# Designing a nanobody against a putative nucleotidyltransferase

The target was a putative nucleotidyltransferase from Actinomycetes.

Target sequence: MTDEEIDSIVGRIVEVARPERVLMFGSYAKGRATVNSDLDLLVVMPTDAPALVRASEVEPYLGGWAVPVDLHFVTAEELEEYGREEHHFLHSVLRSGQTLYQRDRESGA

Starting nanobody, numbered sequentially rather than by an antibody scheme: QVQLQESGGGVVGPGGSLRLACAFSGRTSLIVKIAWFRQTPGEERDFVAAIRLNFGTTSYGDFVEGRFTITRDNAKNTVNLQMNFLKPEDTADYYCAAKEFGSEPDEYSYWGQGTQVTVSS

The predicted pose of the binder on its target:
Amino acid sequence: MTDEEIDSIVGRIVEVARPERVLMFGSYAKGRATVNSDLDLLVVMPTDAPALVRASEVEPYLGGWAVPVDLHFVTAEELEEYGREEHHFLHSVLRSGQTLYQRDRESGA
Amino acid sequence: QVQLQESGGGVVGPGGSLRLACAFSGRTSLIVKIAWFRQTPGEERDFVAAIRLNFGTTSYGDFVEGRFTITRDNAKNTVNLQMNFLKPEDTADYYCAAKEFGSEPDEYSYWGQGTQVTVSS
Repeated sequence: MTDEEIDSIVGRIVEVARPERVLMFGSYAKGRATVNSDLDLLVVMPTDAPALVRASEVEPYLGGWAVPVDLHFVTAEELEEYGREEHHFLHSVLRSGQTLYQRDRESGA
Repeated sequence: QVQLQESGGGVVGPGGSLRLACAFSGRTSLIVKIAWFRQTPGEERDFVAAIRLNFGTTSYGDFVEGRFTITRDNAKNTVNLQMNFLKPEDTADYYCAAKEFGSEPDEYSYWGQGTQVTVSS
């Protein structure tokens, strides 16, 4: 999957889901992706939905992908809380993942 | 909503070097690629170099012939163009441009006002 294709996928997610942050992780972030690898993305956004149903509530509005993309949806609070737990999946994403999009800060700096 | 400011232009002798900088500010979270173009009066704009901000992937116009290097500093929202072995034909106004997510191929939504590079003997 090309860098341009990844940027296009992230752009569609940003347009539809209005996330706070999108991170790439897994084999693509580690430079070990193969032809059969999924693109793993963590989408950080506000939601009241339980984790198990978040994908079904967002993905239909994205229109689908011609390539294998695996989306994970979490809140900023969950990322902060569970990202501190050494054995948690989100800890691994924060240590080895790459931020591809982060919302601009509202206050000036 | 994005402002681009070029700097580093000037006058240099043939074979000399200059380092251009493009600082971008405003709603920069949607910017995926920064490019440099150059233009002489009465001529079309020539592509010089581009860099994708997430991946660092670069491309160069054929006339560059390995003499220029584009780099990024994402923490400072700047992109630099190191120009070495400058020739009189490199004399032009140099513009940086920014591409947003979802724009058409080769479409740049924001442009700086340019910085003049003059290579004279």

All structures and binding outcomes here were predicted by computer, not measured.

## CDR1 and CDR2

Compared with the starting design, the binder carrying Gly26His and Ser29Leu in CDR1 and Asn54Met in CDR2 showed a loss of predicted affinity. Neither design could be placed reliably on the target, so contacts offered no explanation.

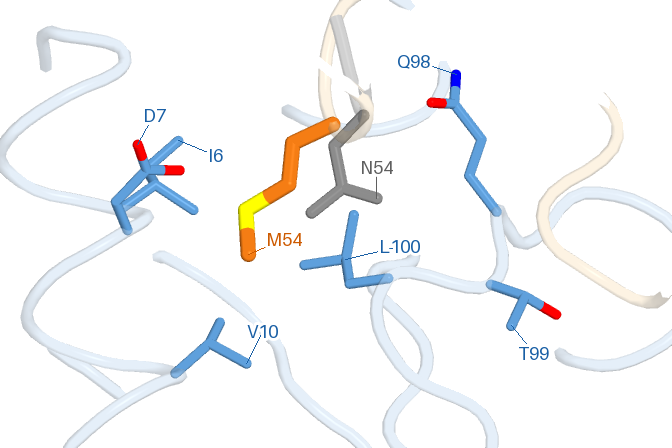
Asn54Met with target Asp7, Gln98 and Leu100, showing the old side chain in gray, the new in orange and target residues in blue. Here and below, any dashes link polar atoms that lie close in one sampled model; the text goes by what most predictions agree on, which may be fewer bonds.

The binder with Ser29Ala and Asn54Leu was predicted to underperform the starting design. Its placement was also uncertain, leaving the loss unexplained.

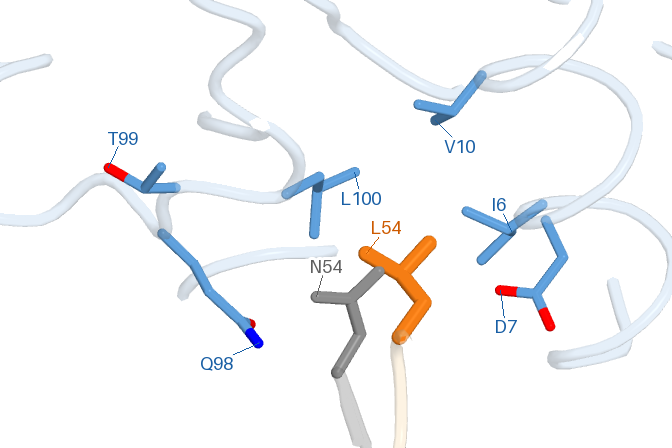
Asn54Leu with target Asp7, Gln98 and Leu100.

For Arg27Phe in CDR1, the model gave improved binding, and the replacement was kept. The nanobody now had a defined position, although its Phe27 only grazed the target's loop residue Asp104, too light a contact to explain the gain.

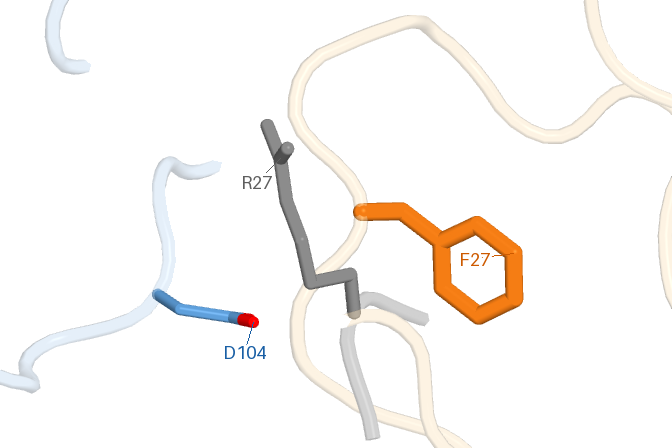
Arg27Phe with target Asp104.

Binding was computed for Ser29Tyr with Thr57Arg, which hurt it greatly. Binder Ser29 had lightly touched target Val14, Arg18 and Tyr101, and binder Thr57 had brushed target Asp3. With both enlarged, no reliable complex emerged, perhaps because of crowding at either site.

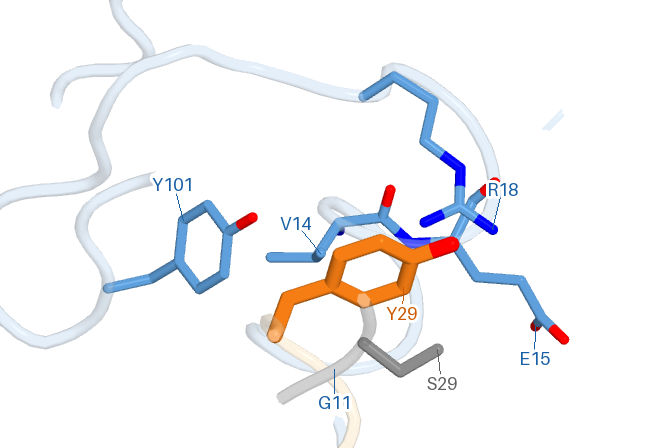
Ser29Tyr overlaid on the earlier complex, with target Val14, Arg18 and Tyr101.

Following Phe55Leu in CDR2, the nanobody was expected to bind far less tightly. Its Phe55 had rested against Asp3, Ile6 and Asp7 of a target helix and Leu100 of a target strand. The variant had no settled position, suggesting that leucine, though hydrophobic, could not replace the broad ring.

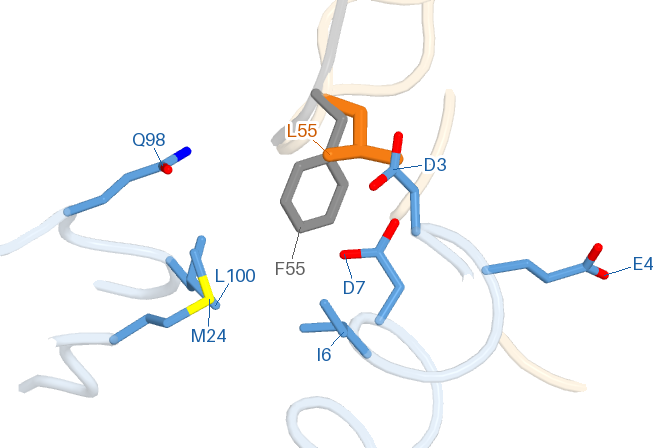
Phe55Leu overlaid on the earlier complex, with target Asp3, Ile6, Asp7 and Leu100.

With Ser29Gly and Thr57Ser, the modelled interaction was favoured, and both were carried forward. Binder Gly29 still skimmed target Val14 and Tyr101, while binder Ser57 made no lasting contact. The nanobody's Phe27 now packed against target Asp104, so trimming one or both side chains may have let CDR1 settle closer.

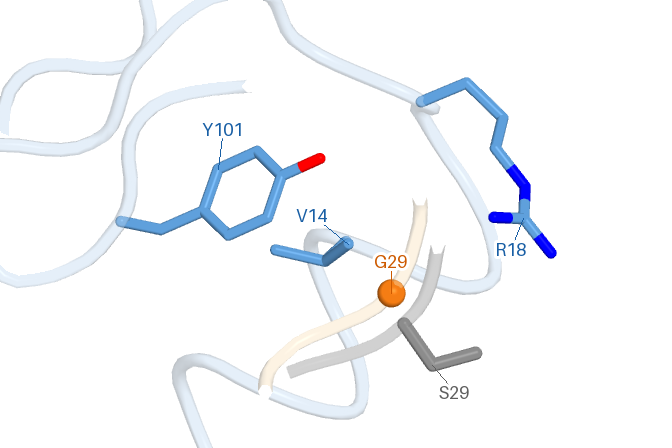
Ser29Gly with target Val14, Arg18 and Tyr101.

Compared with this new best design so far, the binder carrying Phe55Leu showed a large loss of predicted affinity. The ring had covered the same target residues as before, and its removal again left the placement uncertain.

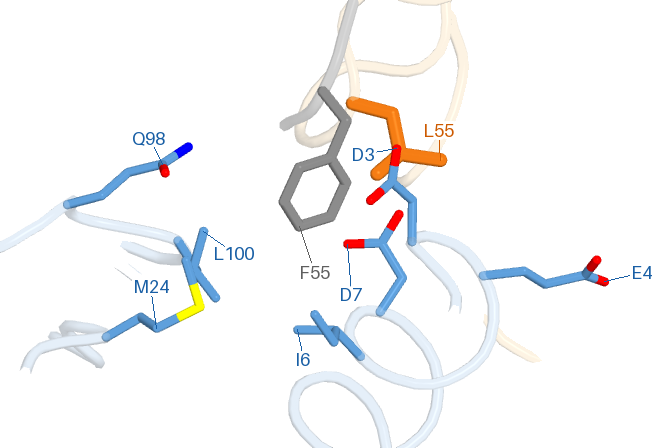
Phe55Leu overlaid on the earlier complex, with target Ile6, Asp7 and Leu100.

The binder with Gly26His, Arg52Tyr and Asn54Arg was predicted to fall far short of the best design so far. The binder's Gly26 backbone had hydrogen-bonded to target Asp104, its Arg52 had formed a salt bridge with target Asp7, and its Asn54 had hydrogen-bonded to target Asp7, Gln98 and Leu100. No dependable complex remained, and any of the replacements could have been responsible.

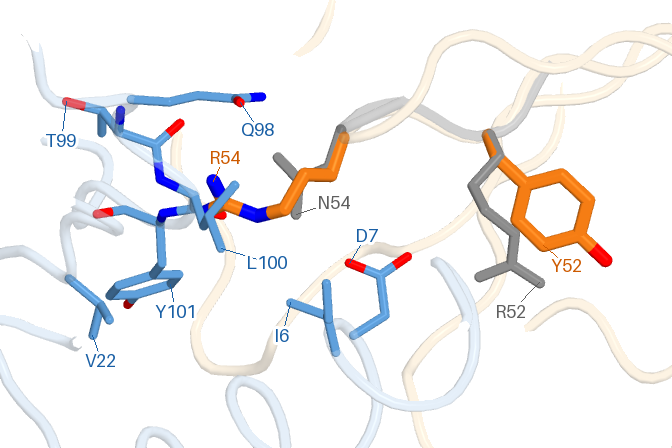
Asn54Arg and Arg52Tyr overlaid on the earlier complex, with target Asp7, Gln98 and Leu100.

## Around the target helix

For Val32Ile with Arg52Thr, the model returned improved binding, and both were kept. Binder Ile32 pressed against target Asp7, which valine had scarcely reached. Binder Thr52 made no stable contact, so the gain came despite losing the salt bridge, as well as the packing of binder Phe55 on target Leu100.

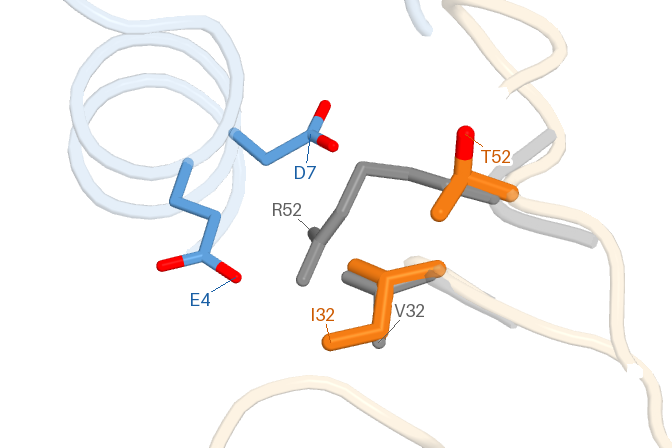
Arg52Thr and Val32Ile with target Glu4 and Asp7.

Binding was computed for Phe101Tyr in CDR3, which neither helped nor hurt appreciably and was not retained. Both rings lay against target Ser8, Gly11 and Arg12. Tyrosine gave up the packing on target Glu15, and its hydroxyl found no hydrogen-bond partner on the target.

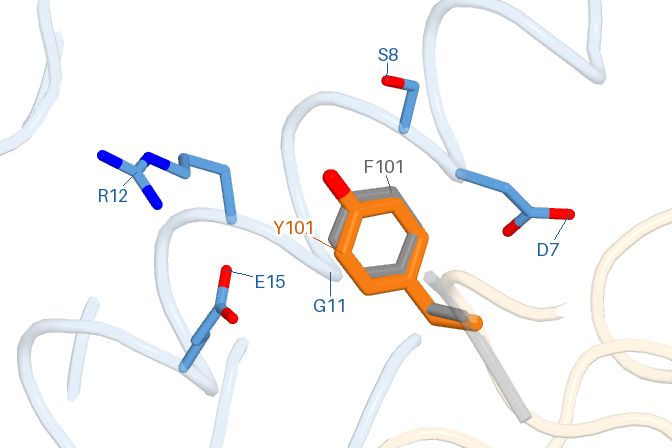
Phe101Tyr with target Ser8, Gly11, Arg12 and Glu15.

Following Leu30Ser together with Phe101Tyr, the nanobody was expected to bind much less tightly. Its Leu30 had covered target Val10, Gly11 and Tyr101, and the variant could not be positioned reliably. Since Phe101Tyr alone was neutral, losing the leucine's hydrophobic contact was the likely cause in this background.

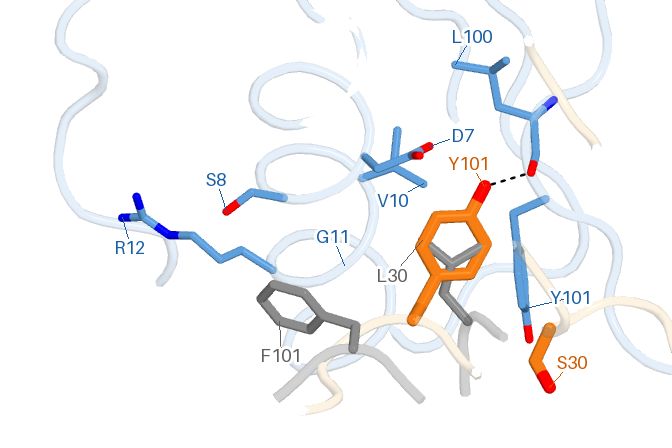
Phe101Tyr and Leu30Ser with target Val10, Gly11 and Tyr101.

Under the reversion Thr52Arg, the modelled interaction was disfavoured, so threonine stayed. Arginine regained its salt bridge with target Asp7 and leaned on target Glu4, while binder Leu30 and Phe55 added packing. These contacts did not explain the loss, though the cost of desolvating and immobilising a long, charged side chain may have contributed.

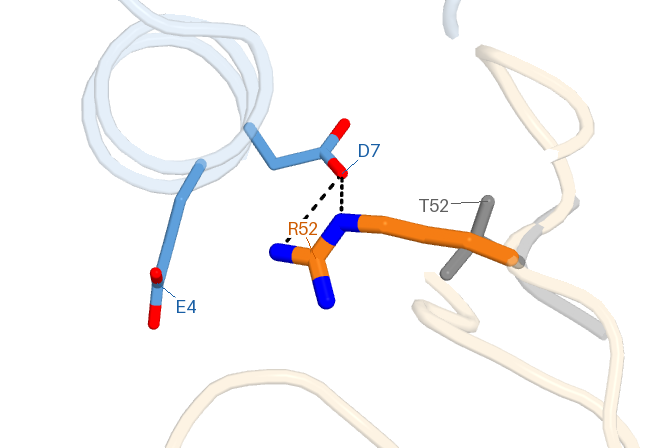
Thr52Arg with target Glu4 and Asp7.

Compared with the best design so far, the binder carrying Thr28Gln and Phe55Tyr showed a steep loss of predicted affinity. The binder's Thr28 backbone had hydrogen-bonded to target Tyr101, and its Phe55 had sat against target Asp3, Ile6 and Asp7. The variant lacked a clear binding position. An added hydroxyl may have fitted poorly against the helix, but neither replacement was tested alone.

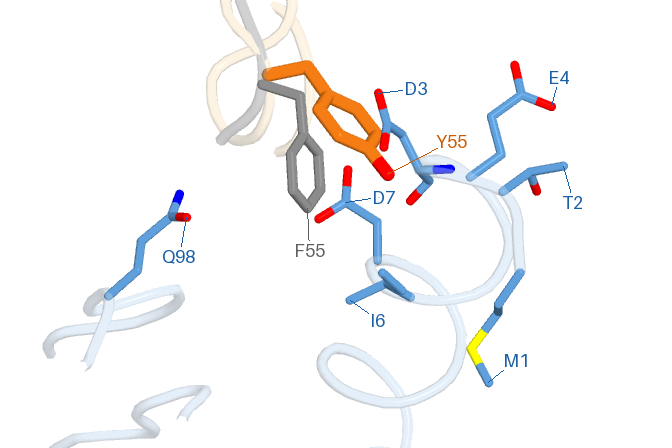
Phe55Tyr overlaid on the earlier complex, with target Asp3, Ile6 and Asp7.

## The helix and neighbouring strand

The binder with Leu30Ser, Ile32Val and Phe101Tyr was predicted to outbind the best design so far, and all three were carried forward. The nanobody shifted on the target. Its Tyr101 now hydrogen-bonded to target Asp7 and covered target Val10, Gly11, Val14 and Tyr101, largely the patch vacated by binder Leu30. Binder Ser30 rested on target Tyr101 and paired backbone to backbone with target Gln102, while binder Val32 maintained packing on target Asp7.

Elsewhere, binder Gln1 and Phe27 gained contacts, and binder Gly26, Thr28 and Asn54 lost hydrogen bonds. Only Val32 distinguished this nanobody from the earlier variant with Leu30Ser and Phe101Tyr, suggesting that the smaller side chain permitted the rearrangement.

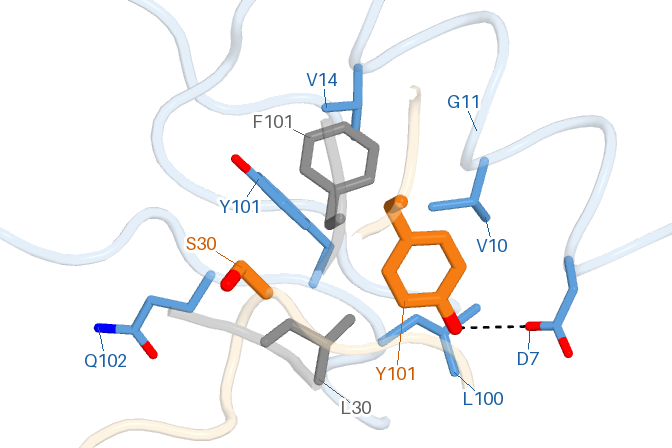
Phe101Tyr and Leu30Ser with target Asp7, Val10, Tyr101 and Gln102, the old binder overlaid on the new complex.

For Tyr101His in the binder, the model gave severely impaired binding. Histidine still touched target Val10, Val14 and Tyr101 but lost target Gly11 and Asp7, including the hydrogen bond. A new bond to the target's Leu100 backbone and others from binder Asn54 did not compensate. The shorter side chain probably could not span the patch.

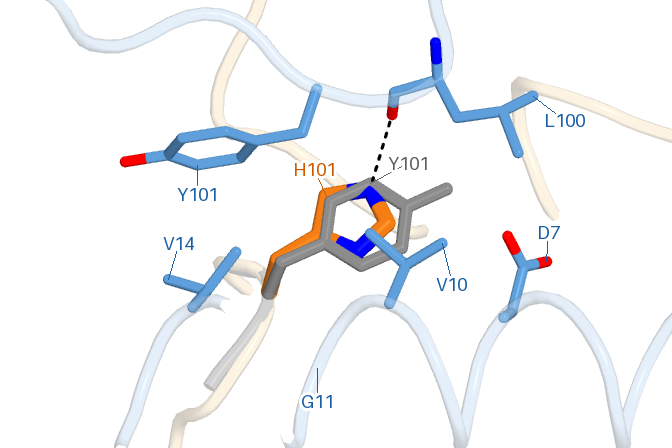
Tyr101His with target Asp7, Val10, Val14 and Leu100.

Binding was computed for Gly29Trp with Ser30His, which hurt it badly. Both original binder residues had made backbone hydrogen bonds to the backbone of target Gln102, and the variant had no trustworthy placement. Bulk at either position may have disturbed this close pairing.

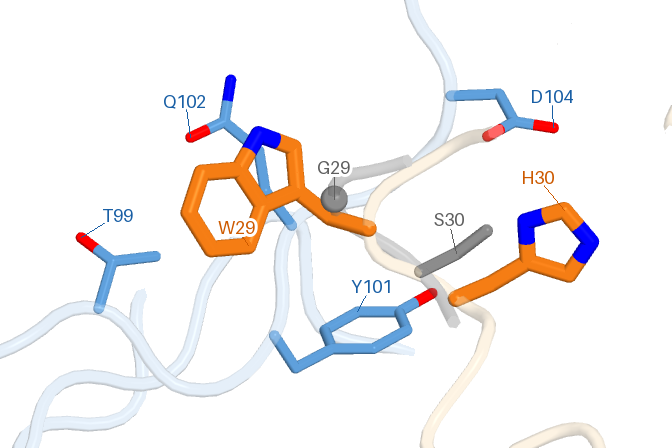
Gly29Trp and Ser30His with target Tyr101, Gln102 and Asp104.

Following Gly29Lys and Gly102Ser, the nanobody was expected to bind far less tightly. Its Lys29 kept the backbone bond and added packing on target Tyr101 and Gln102, while its Ser102, like the glycine, only skimmed the helix. Binder Ser30 and Tyr101 gained hydrogen bonds, but binder Gln1 lost its bond to target Asp104, and binder Phe27 no longer packed on target Gln102 and Arg103. Either glycine may have allowed a useful loop shape.

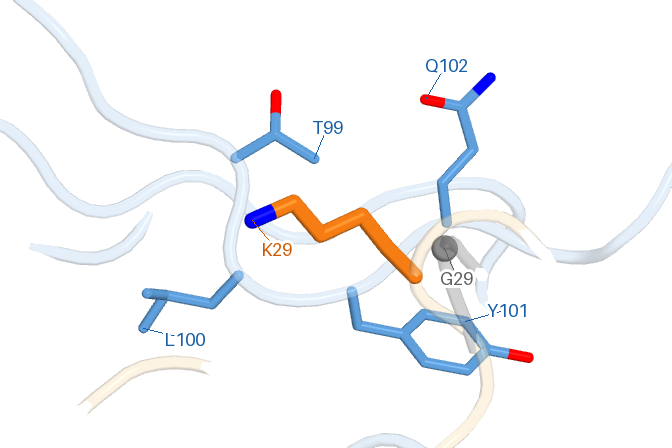
Gly29Lys with target Tyr101 and Gln102.

## The whole interface

The best design overall came from the variant combining Leu30Ser, Ile32Val and Phe101Tyr. It differed from the start by Arg27Phe, Ser29Gly, Leu30Ser, Arg52Thr, Thr57Ser and Phe101Tyr, and was predicted to bind far better, with a confidently modelled interface.

Final sequence: QVQLQESGGGVVGPGGSLRLACAFSGFTGSIVKIAWFRQTPGEERDFVAAITLNFGSTSYGDFVEGRFTITRDNAKNTVNLQMNFLKPEDTADYYCAAKEYGSEPDEYSYWGQGTQVTVSS

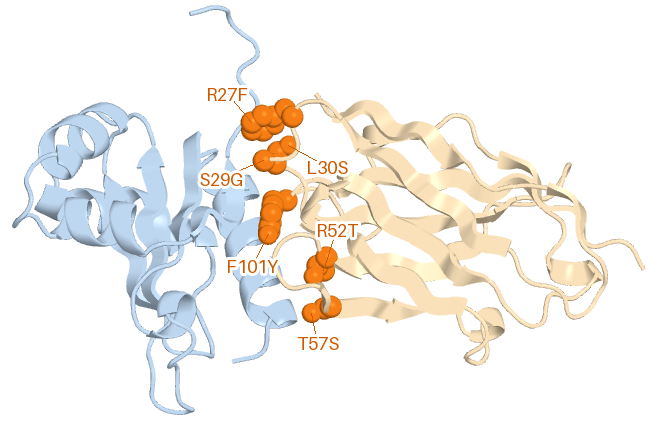
The final complex, with the target pale blue, the binder pale orange and side chains that differ from the start as orange spheres.

The predictions favoured an aromatic residue in each binder loop: Phe27 against target Gln102, Arg103 and Asp104; Phe55 against target Asp3, Ile6, Asp7, Met24 and Leu100; and Tyr101 across the helix, hydrogen-bonded to target Asp7. Small residues at binder positions 29 and 30 paired with the target strand's backbone, and binder Asn54 bonded to the backbone of target Leu100. The binder's Ser30 and Tyr101 were favoured together with valine at 32, but not with isoleucine.

The predictions argued against leucine at binder position 55, histidine at 101 and arginine in place of Thr52, despite its salt bridge. Variants that enlarged binder residue 29, replaced Asn54 or put tyrosine at 55 also fared worse, although each carried other replacements as well.